# Minibinder design against an Actinomycetes NTF2 family protein

The target was a nuclear transport factor 2 (NTF2) family protein from Actinomycetes, possibly a single domain of it. Its site combined a helical surface of hydrophobic and polar side chains with a long, mostly looped C-terminal stretch. The binder was a helical protein of 93 residues.

Target sequence: MTELETFYYTLTTAAQQQDLKTVSTLIDPQFVIHYDSSLPFGGTYNGLTGFLDVVAQLSSTLLDLSTTQLNYMEDANGEQYTLIIALTAKVGGRRVTTHVSELWTVRAGKAVEARIWYWGASGMFDQQADYAESRTGPARALDSQAMEPATTAAR

Starting binder sequence: SEEEKSLWRVVLALVALVRFMSMVEAGEPEANIGKAYGYVKTLVRKLSEAEFKALLREYAKVRYPGDPELQERAEAFWSSLSKEEFLEYLRRQ

Computed backbone of the complex, before any changes:
Amino acid sequence: MTELETFYYTLTTAAQQQDLKTVSTLIDPQFVIHYDSSLPFGGTYNGLTGFLDVVAQLSSTLLDLSTTQLNYMEDANGEQYTLIIALTAKVGGRRVTTHVSELWTVRAGKAVEARIWYWGASGMFDQQADYAESRTGPARALDSQAMEPATTAAR
Amino acid sequence: SEEEKSLWRVVLALVALVRFMSMVEAGEPEANIGKAYGYVKTLVRKLSEAEFKALLREYAKVRYPGDPELQERAEAFWSSLSKEEFLEYLRRQ
């Protein structure tokens, strides 16, 4: 097994086992992960905080998640790997199945970039509108005045 | 281990909560804020009572950095709420 394939299994296992300490050692401070903007969790996420942010969104959106790796390939230089995953999850109360393509760039034993594509995702999440409307009435900034915060100095 | 998984659940809920509040403070579109609230709701409901208290302690530190007295007051206020009362408090924000 190559160093890159070992990295792939180490990261995947740590995430599956919810091993934050191991995951935190594998994510570069300048890491960037991209999800297509058509997804409810679409966008660009930075660093370890960004990685955990998208995991939180995935965990909230894709319930009862099950994945099966269909292939694994790496480039000749051992810097990038790609895979296809079969994915089954419960979304908006119904069970869906799709495929996901992933491309990861690794340098010095740390993930520096990832790009994730869902195959035919637009139909998977049509019912997310009900989820987004769970809030009603005017929502405004949390009124820190009730707590009398010292300042907004963290800005 | 079970301790590691507990930490994972608390950290995911914390990240979702911080993102939600950041979006509220920035005046993001209401549909986006509602989506972020839904993530918080899902993740907080997965927490045990002990994990929920740990979340509130960590959130107070992030929310009011460098002010231990305000952190303590905020944590005490939020801890006086059940998980569902806390979620309703957030929804009104």

All structures and binding effects described here were computed, not measured. Each candidate was made by mutating the parent sequence, meaning the best design up to that point. Residues belong to the binder unless identified as the target's.

## 1. V15N

V15N made predicted binding far weaker and was dropped. In helix 1, V15 had rested against target L52 and D53, whereas the mutant could not be placed reliably. Asparagine probably suited this spot poorly because its polar amide would face a leucine.

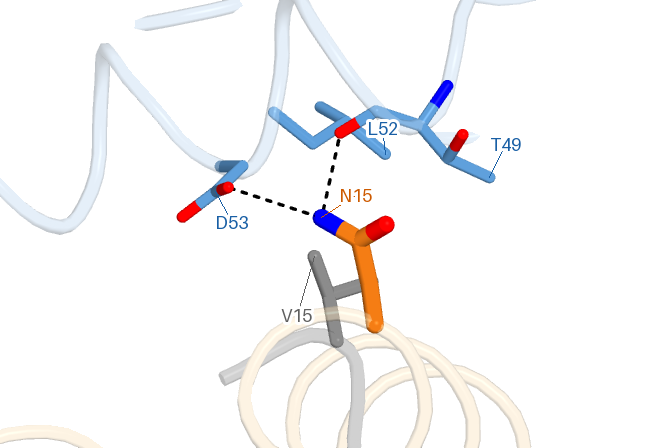
V15N beside target T49, L52 and D53, with the old side chain gray, the new one orange and target residues blue. In every panel, a dashed line is a polar contact in that particular model; a bond that most other predictions lack is treated as absent in the text.

## 2. R19Y/Y89F

Predicted affinity was much lower with R19Y/Y89F, so the parent sequence stayed. R19 in helix 1 had formed a salt bridge with target D53, and Y89 in helix 5 had lain against target L142. No dependable complex emerged. Losing the charge pair was a plausible cause, though neither mutation was tested alone.

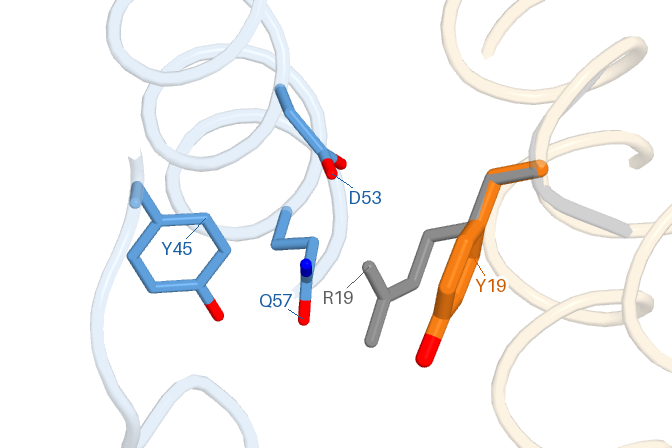
R19Y laid onto the parent's pose, with target Y45, D53 and Q57.

## 3. F20Y/K35R

F20Y/K35R gave far stronger predicted binding and became the parent sequence. Position 20 in helix 1 only grazed target R135, before and after. In helix 2, R35 still met target P40 but lacked the lysine's hydrogen bond to its backbone.

The binder also shifted. R63 gained a hydrogen bond to the backbone of target R155, and F77 reached target E148, while Y64 and W78 left target M147 and Q93 lost its backbone bond to target R140. These exchanges did not readily explain so large a gain, and neither mutation could be credited separately.

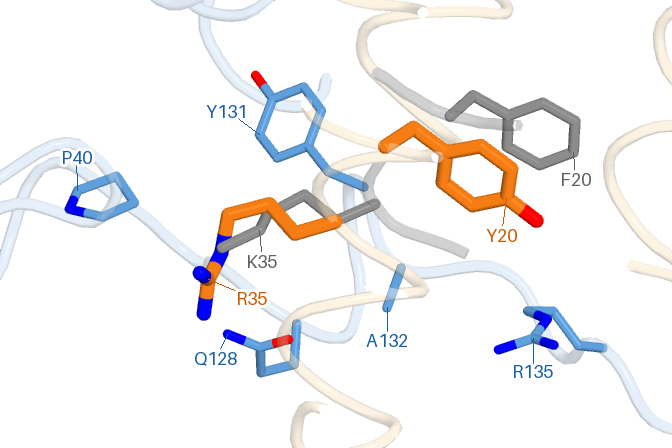
F20Y and K35R with target P40, Q128, Y131, A132 and R135.

## 4. Y39K/R91Q

Y39K/R91Q sharply lowered predicted affinity and was set aside. Y39 in helix 2 had covered target Q57 and S60. R91 in helix 5 had lain along target R135 and hydrogen-bonded to the backbone of target S134 and P138. The candidate had no convincing bound arrangement, which could reflect the loss of the ring, the loop contacts or both.

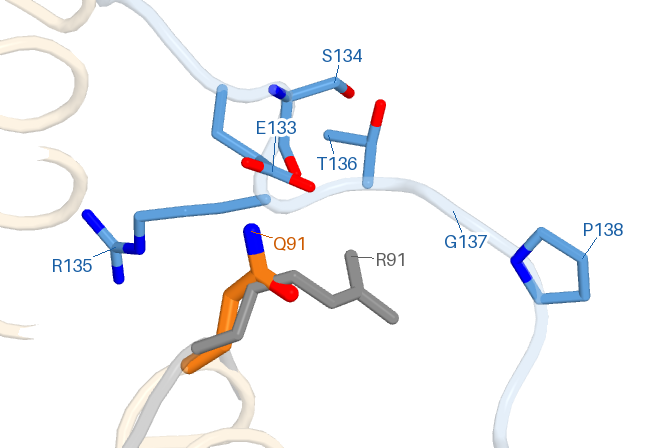
R91Q laid onto the parent's pose, with target E133, S134, R135, T136, G137 and P138.

## 5. K46R

With K46R, predicted binding was stronger, and the mutation was carried forward. K46 in helix 2 had scarcely reached target S59, but arginine hydrogen-bonded to both its side chain and its backbone. The longer reach and extra donors of the guanidinium group likely accounted for the gain. Elsewhere, R35 picked up target Y131 and R63 released target R155.

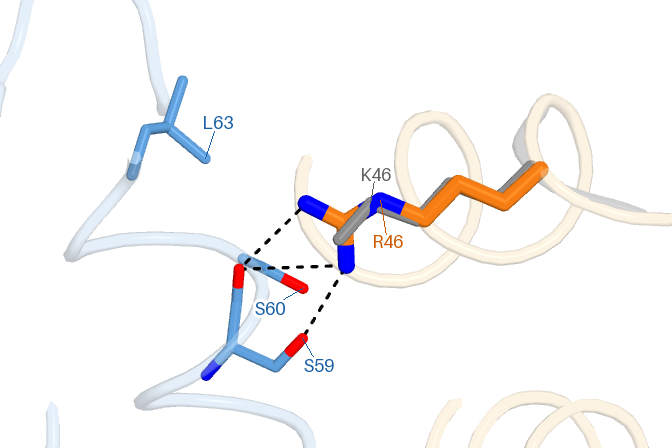
K46R with target S59, S60 and L63.

## 6. G34I/L70N

G34I/L70N left predicted affinity about the same and was not kept. Position 34 in helix 2 lost its backbone hydrogen bond to target E133. Position 70 in helix 4 went from brushing target T151 to resting on target P149. The binder moved, separating Y20, E30 and I33 from target R135, so gains and losses may have offset one another.

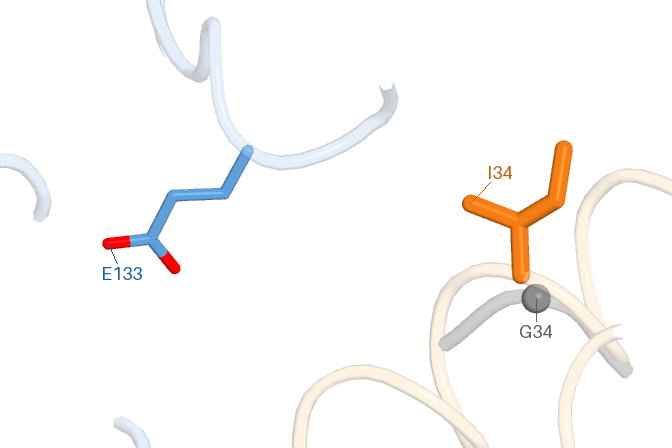
G34I with target E133.

## 7. Y39R

Predicted binding was far weaker for Y39R, and tyrosine was retained. Arginine still lay against target Q57 and S60, even adding a hydrogen bond to the glutamine. However, Y20 lost its bond to target R135, and R35 left target P40 and Y131. The aromatic ring probably supplied a fit that a flexible, charged chain could not, consistent with candidate 4.

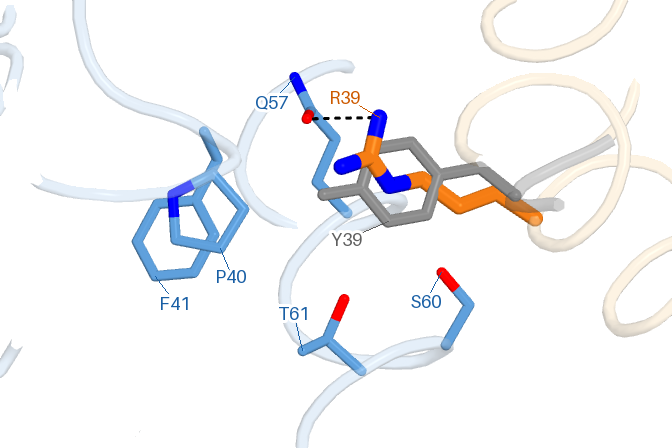
Y39R with target P40, F41, Q57, S60 and T61.

## 8. G38L

G38L made little difference to predicted binding, leaving the parent sequence in place. Glycine in helix 2 had only skimmed target Y131 and E133, while leucine settled against target Y131 and S134. K41 meanwhile lost its packing and salt bridge with target E133, perhaps cancelling the benefit.

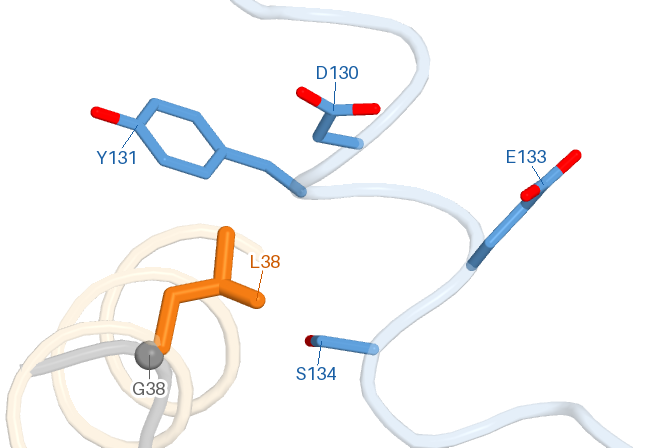
G38L with target D130, Y131, E133 and S134.

## 9. K5E/G34V

The K5E/G34V candidate had much lower predicted affinity and was discarded. K5 in helix 1 had sat at the edge of target Q17 and Q18, and G34 had bonded to the backbone of target E133. The mutant's placement was uncertain. Since isoleucine had been tolerated at position 34 in candidate 6, suspicion fell on the added negative charge near target D19, although K5E was not isolated.

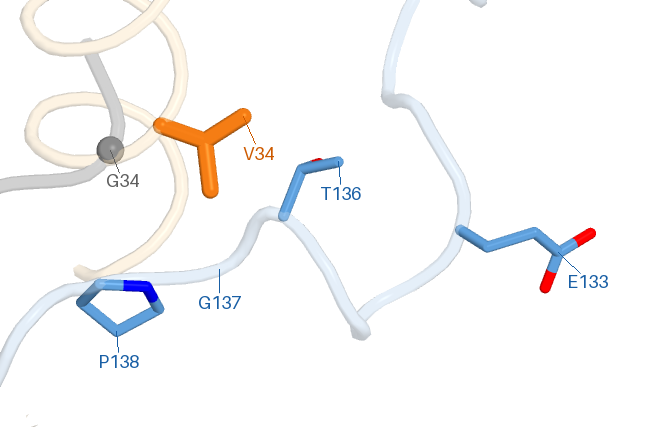
G34V with target E133, T136, G137 and P138.

## 10. R19M/F77A

R19M/F77A greatly weakened predicted binding and was not adopted. Methionine could not replace the salt bridge from R19 to target D53, and alanine removed the helix 4 ring that had contacted target M147, E148 and P149. No reliable binding mode remained. Either loss could have mattered, though the first echoed candidate 2.

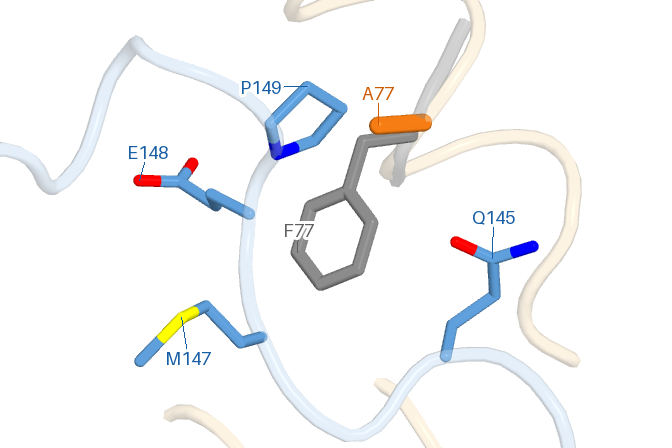
F77A laid onto the parent's pose, with target Q145, M147, E148 and P149.

## 11. R35W

Predicted affinity fell steeply with R35W, so arginine stayed. R35 had leaned on target P40 and Y131. Tryptophan kept the proline contact but traded the tyrosine for target Q128 and A132. Y39 gained a hydrogen bond to target Q57, while E88 lost its bond to the backbone of target R140 and R92 left target A139. The ring's bulk or the missing charge may have been responsible, but the contacts did not settle it.

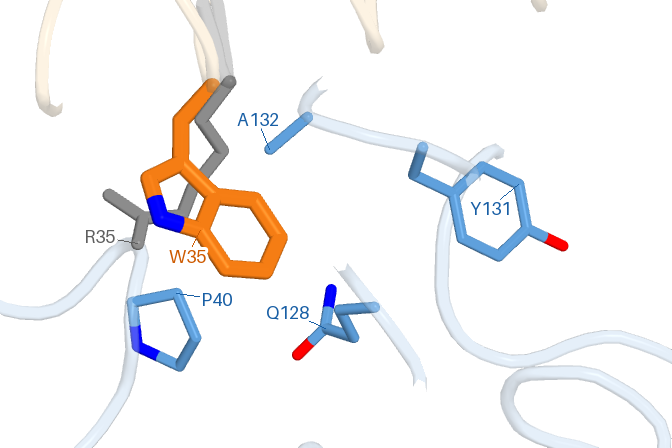
R35W with target P40, Q128, Y131 and A132.

## 12. F52K/L70K

For F52K/L70K, predicted binding was essentially unchanged, and neither mutation was kept. Position 52 in helix 3 had no lasting target contact either way, and position 70 lost only a glancing one with target T151. Their marginal roles probably explained the tolerance. Elsewhere, W8 gained target V23 and E88 lost target R140.

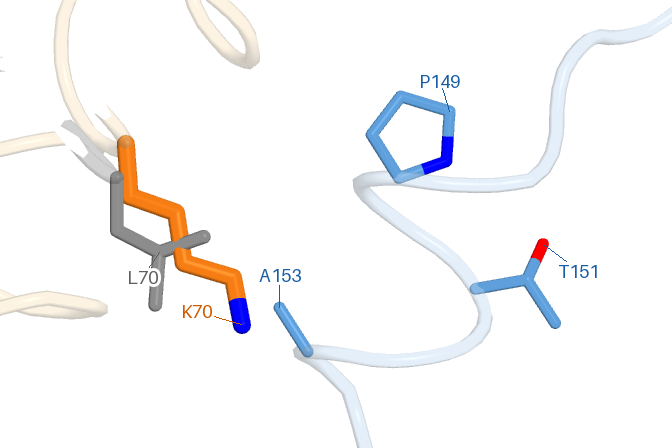
L70K with target P149, T151 and A153.

## 13. Y20W

Y20W lowered predicted affinity and was dropped. In the current parent sequence, Y20 hydrogen-bonded to target R135, whereas tryptophan lay against target L142. R91 gained a bond to the backbone of target S134, but K41, E88 and R92 lost contacts along the same loop. The larger ring may have fitted that loop less well.

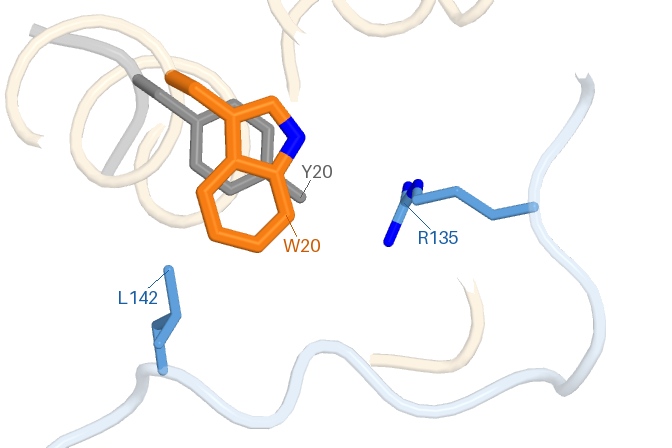
Y20W with target R135 and L142.

## 14. E4Y/Y64Q

E4Y/Y64Q produced weaker predicted binding, and the parent sequence stood. Replacing E4 in helix 1 removed a like charge near target D19, but tyrosine made only faint contact with target Q18 and D19. Loop position 64 stayed peripheral, grazing target T151 and now also target A150. These local changes offered no clear explanation, although K41, E88 and R92 again lost loop contacts.

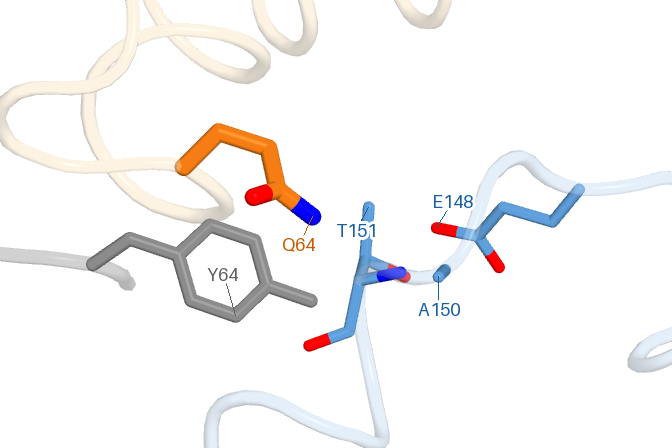
Y64Q with target E148, A150 and T151.

## 15. W78Y

Predicted affinity held roughly level with W78Y, which was not carried forward. Neither ring at this helix 4 position engaged the target steadily. Y20, E88 and R92 lost contacts with target R135, R140 and A139, respectively, suggesting that those interactions were dispensable and could not alone explain earlier declines.

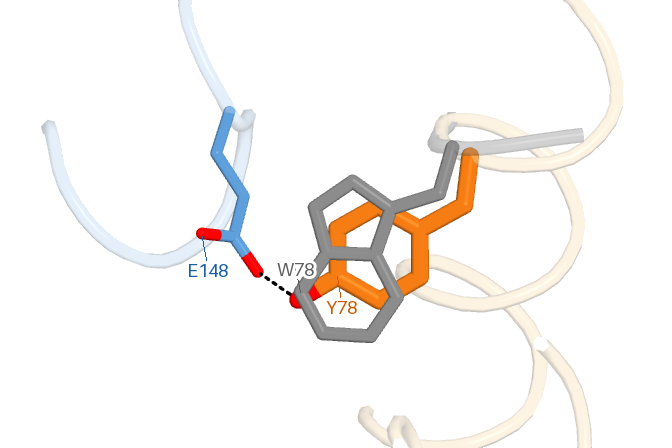
W78Y with target E148.

## 16. K53R/W78Y

K53R/W78Y roughly matched the parent sequence in predicted binding and did not replace it. Position 53 in helix 3 made no persistent target contact with either side chain. This time Y78 touched and hydrogen-bonded to target E148, while E88 and R92 left target R140 and A139. The new bond brought no evident net benefit.

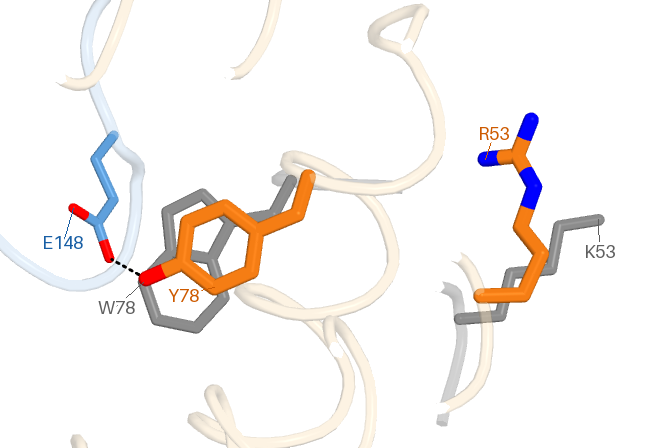
W78Y and K53R with target E148.

## 17. V11A/R19K

Predicted affinity was higher with V11A/R19K, which became the parent sequence. V11 in helix 1 had pressed against target L20, while alanine only skimmed target L20 and L52. K19 preserved the salt bridge to target D53 and also packed against it. W8 gained target A15 and V23, although L7, Y20 and E88 lost contacts. The smaller alanine may have let W8 seat more fully, but the mutations were not separated.

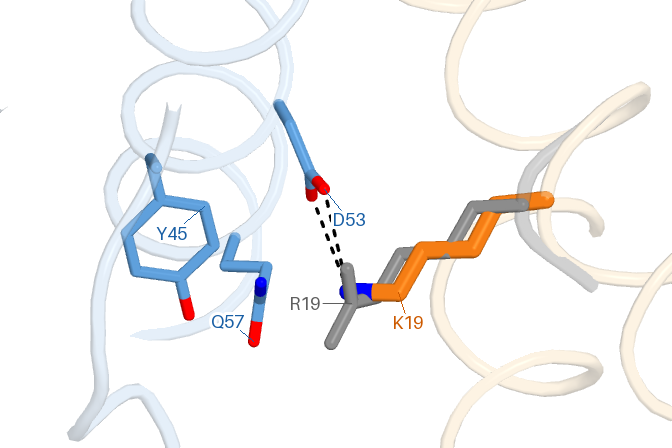
R19K with target Y45, D53 and Q57.

## 18. K19R/S82D

K19R/S82D weakened predicted binding and was rejected. Arginine kept the salt bridge to target D53 without the lysine's packing, and V15 lost target T49. Loop position 82 had no stable target contact before or after. This pointed toward lysine fitting better at position 19, though an indirect effect of the new aspartate remained possible.

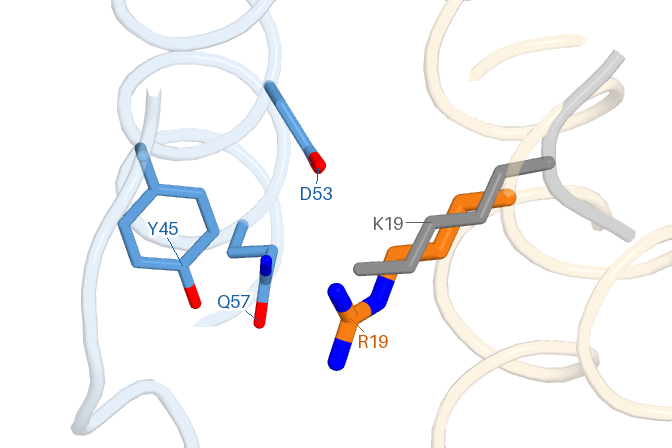
K19R with target Y45, D53 and Q57.

## The final design and what the predictions favored

The best design was candidate 17, carrying V11A/R19K/F20Y/K35R/K46R, with far stronger predicted binding than the start.

Final binder sequence: SEEEKSLWRVALALVALVKYMSMVEAGEPEANIGRAYGYVKTLVRRLSEAEFKALLREYAKVRYPGDPELQERAEAFWSSLSKEEFLEYLRRQ

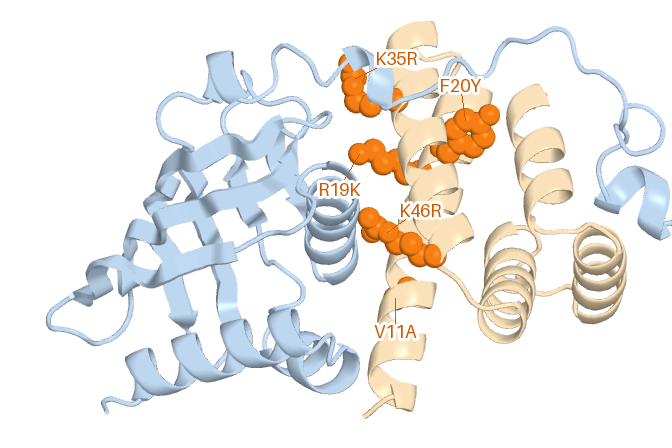
The final complex, with the target pale blue, the binder pale orange and side chains that differ from the start as orange spheres.

The predictions favored a nonpolar face on helix 1, with W8, L12 and V15 covering the patch around target L20, L52 and V55, and alanine sufficing at position 11. Beside it, they favored a positive charge at position 19 for target D53, probably lysine. On helix 2, they preferred tyrosine at 39 against target Q57 and S60, and arginine at 46 for hydrogen bonds to target S59. Y20 and R35 were favored as a pair. Along the target's C-terminal stretch, Y20, E30, I33 and R91 surrounded target R135 and F77 met target P149, though their individual importance was less certain.

The predictions argued against asparagine at 15, arginine at 39 and tryptophan at 20 or 35. With less certainty, because the mutations came in pairs, they also disfavored a neutral residue at 19, an acid at 5, and giving up F77 or R91.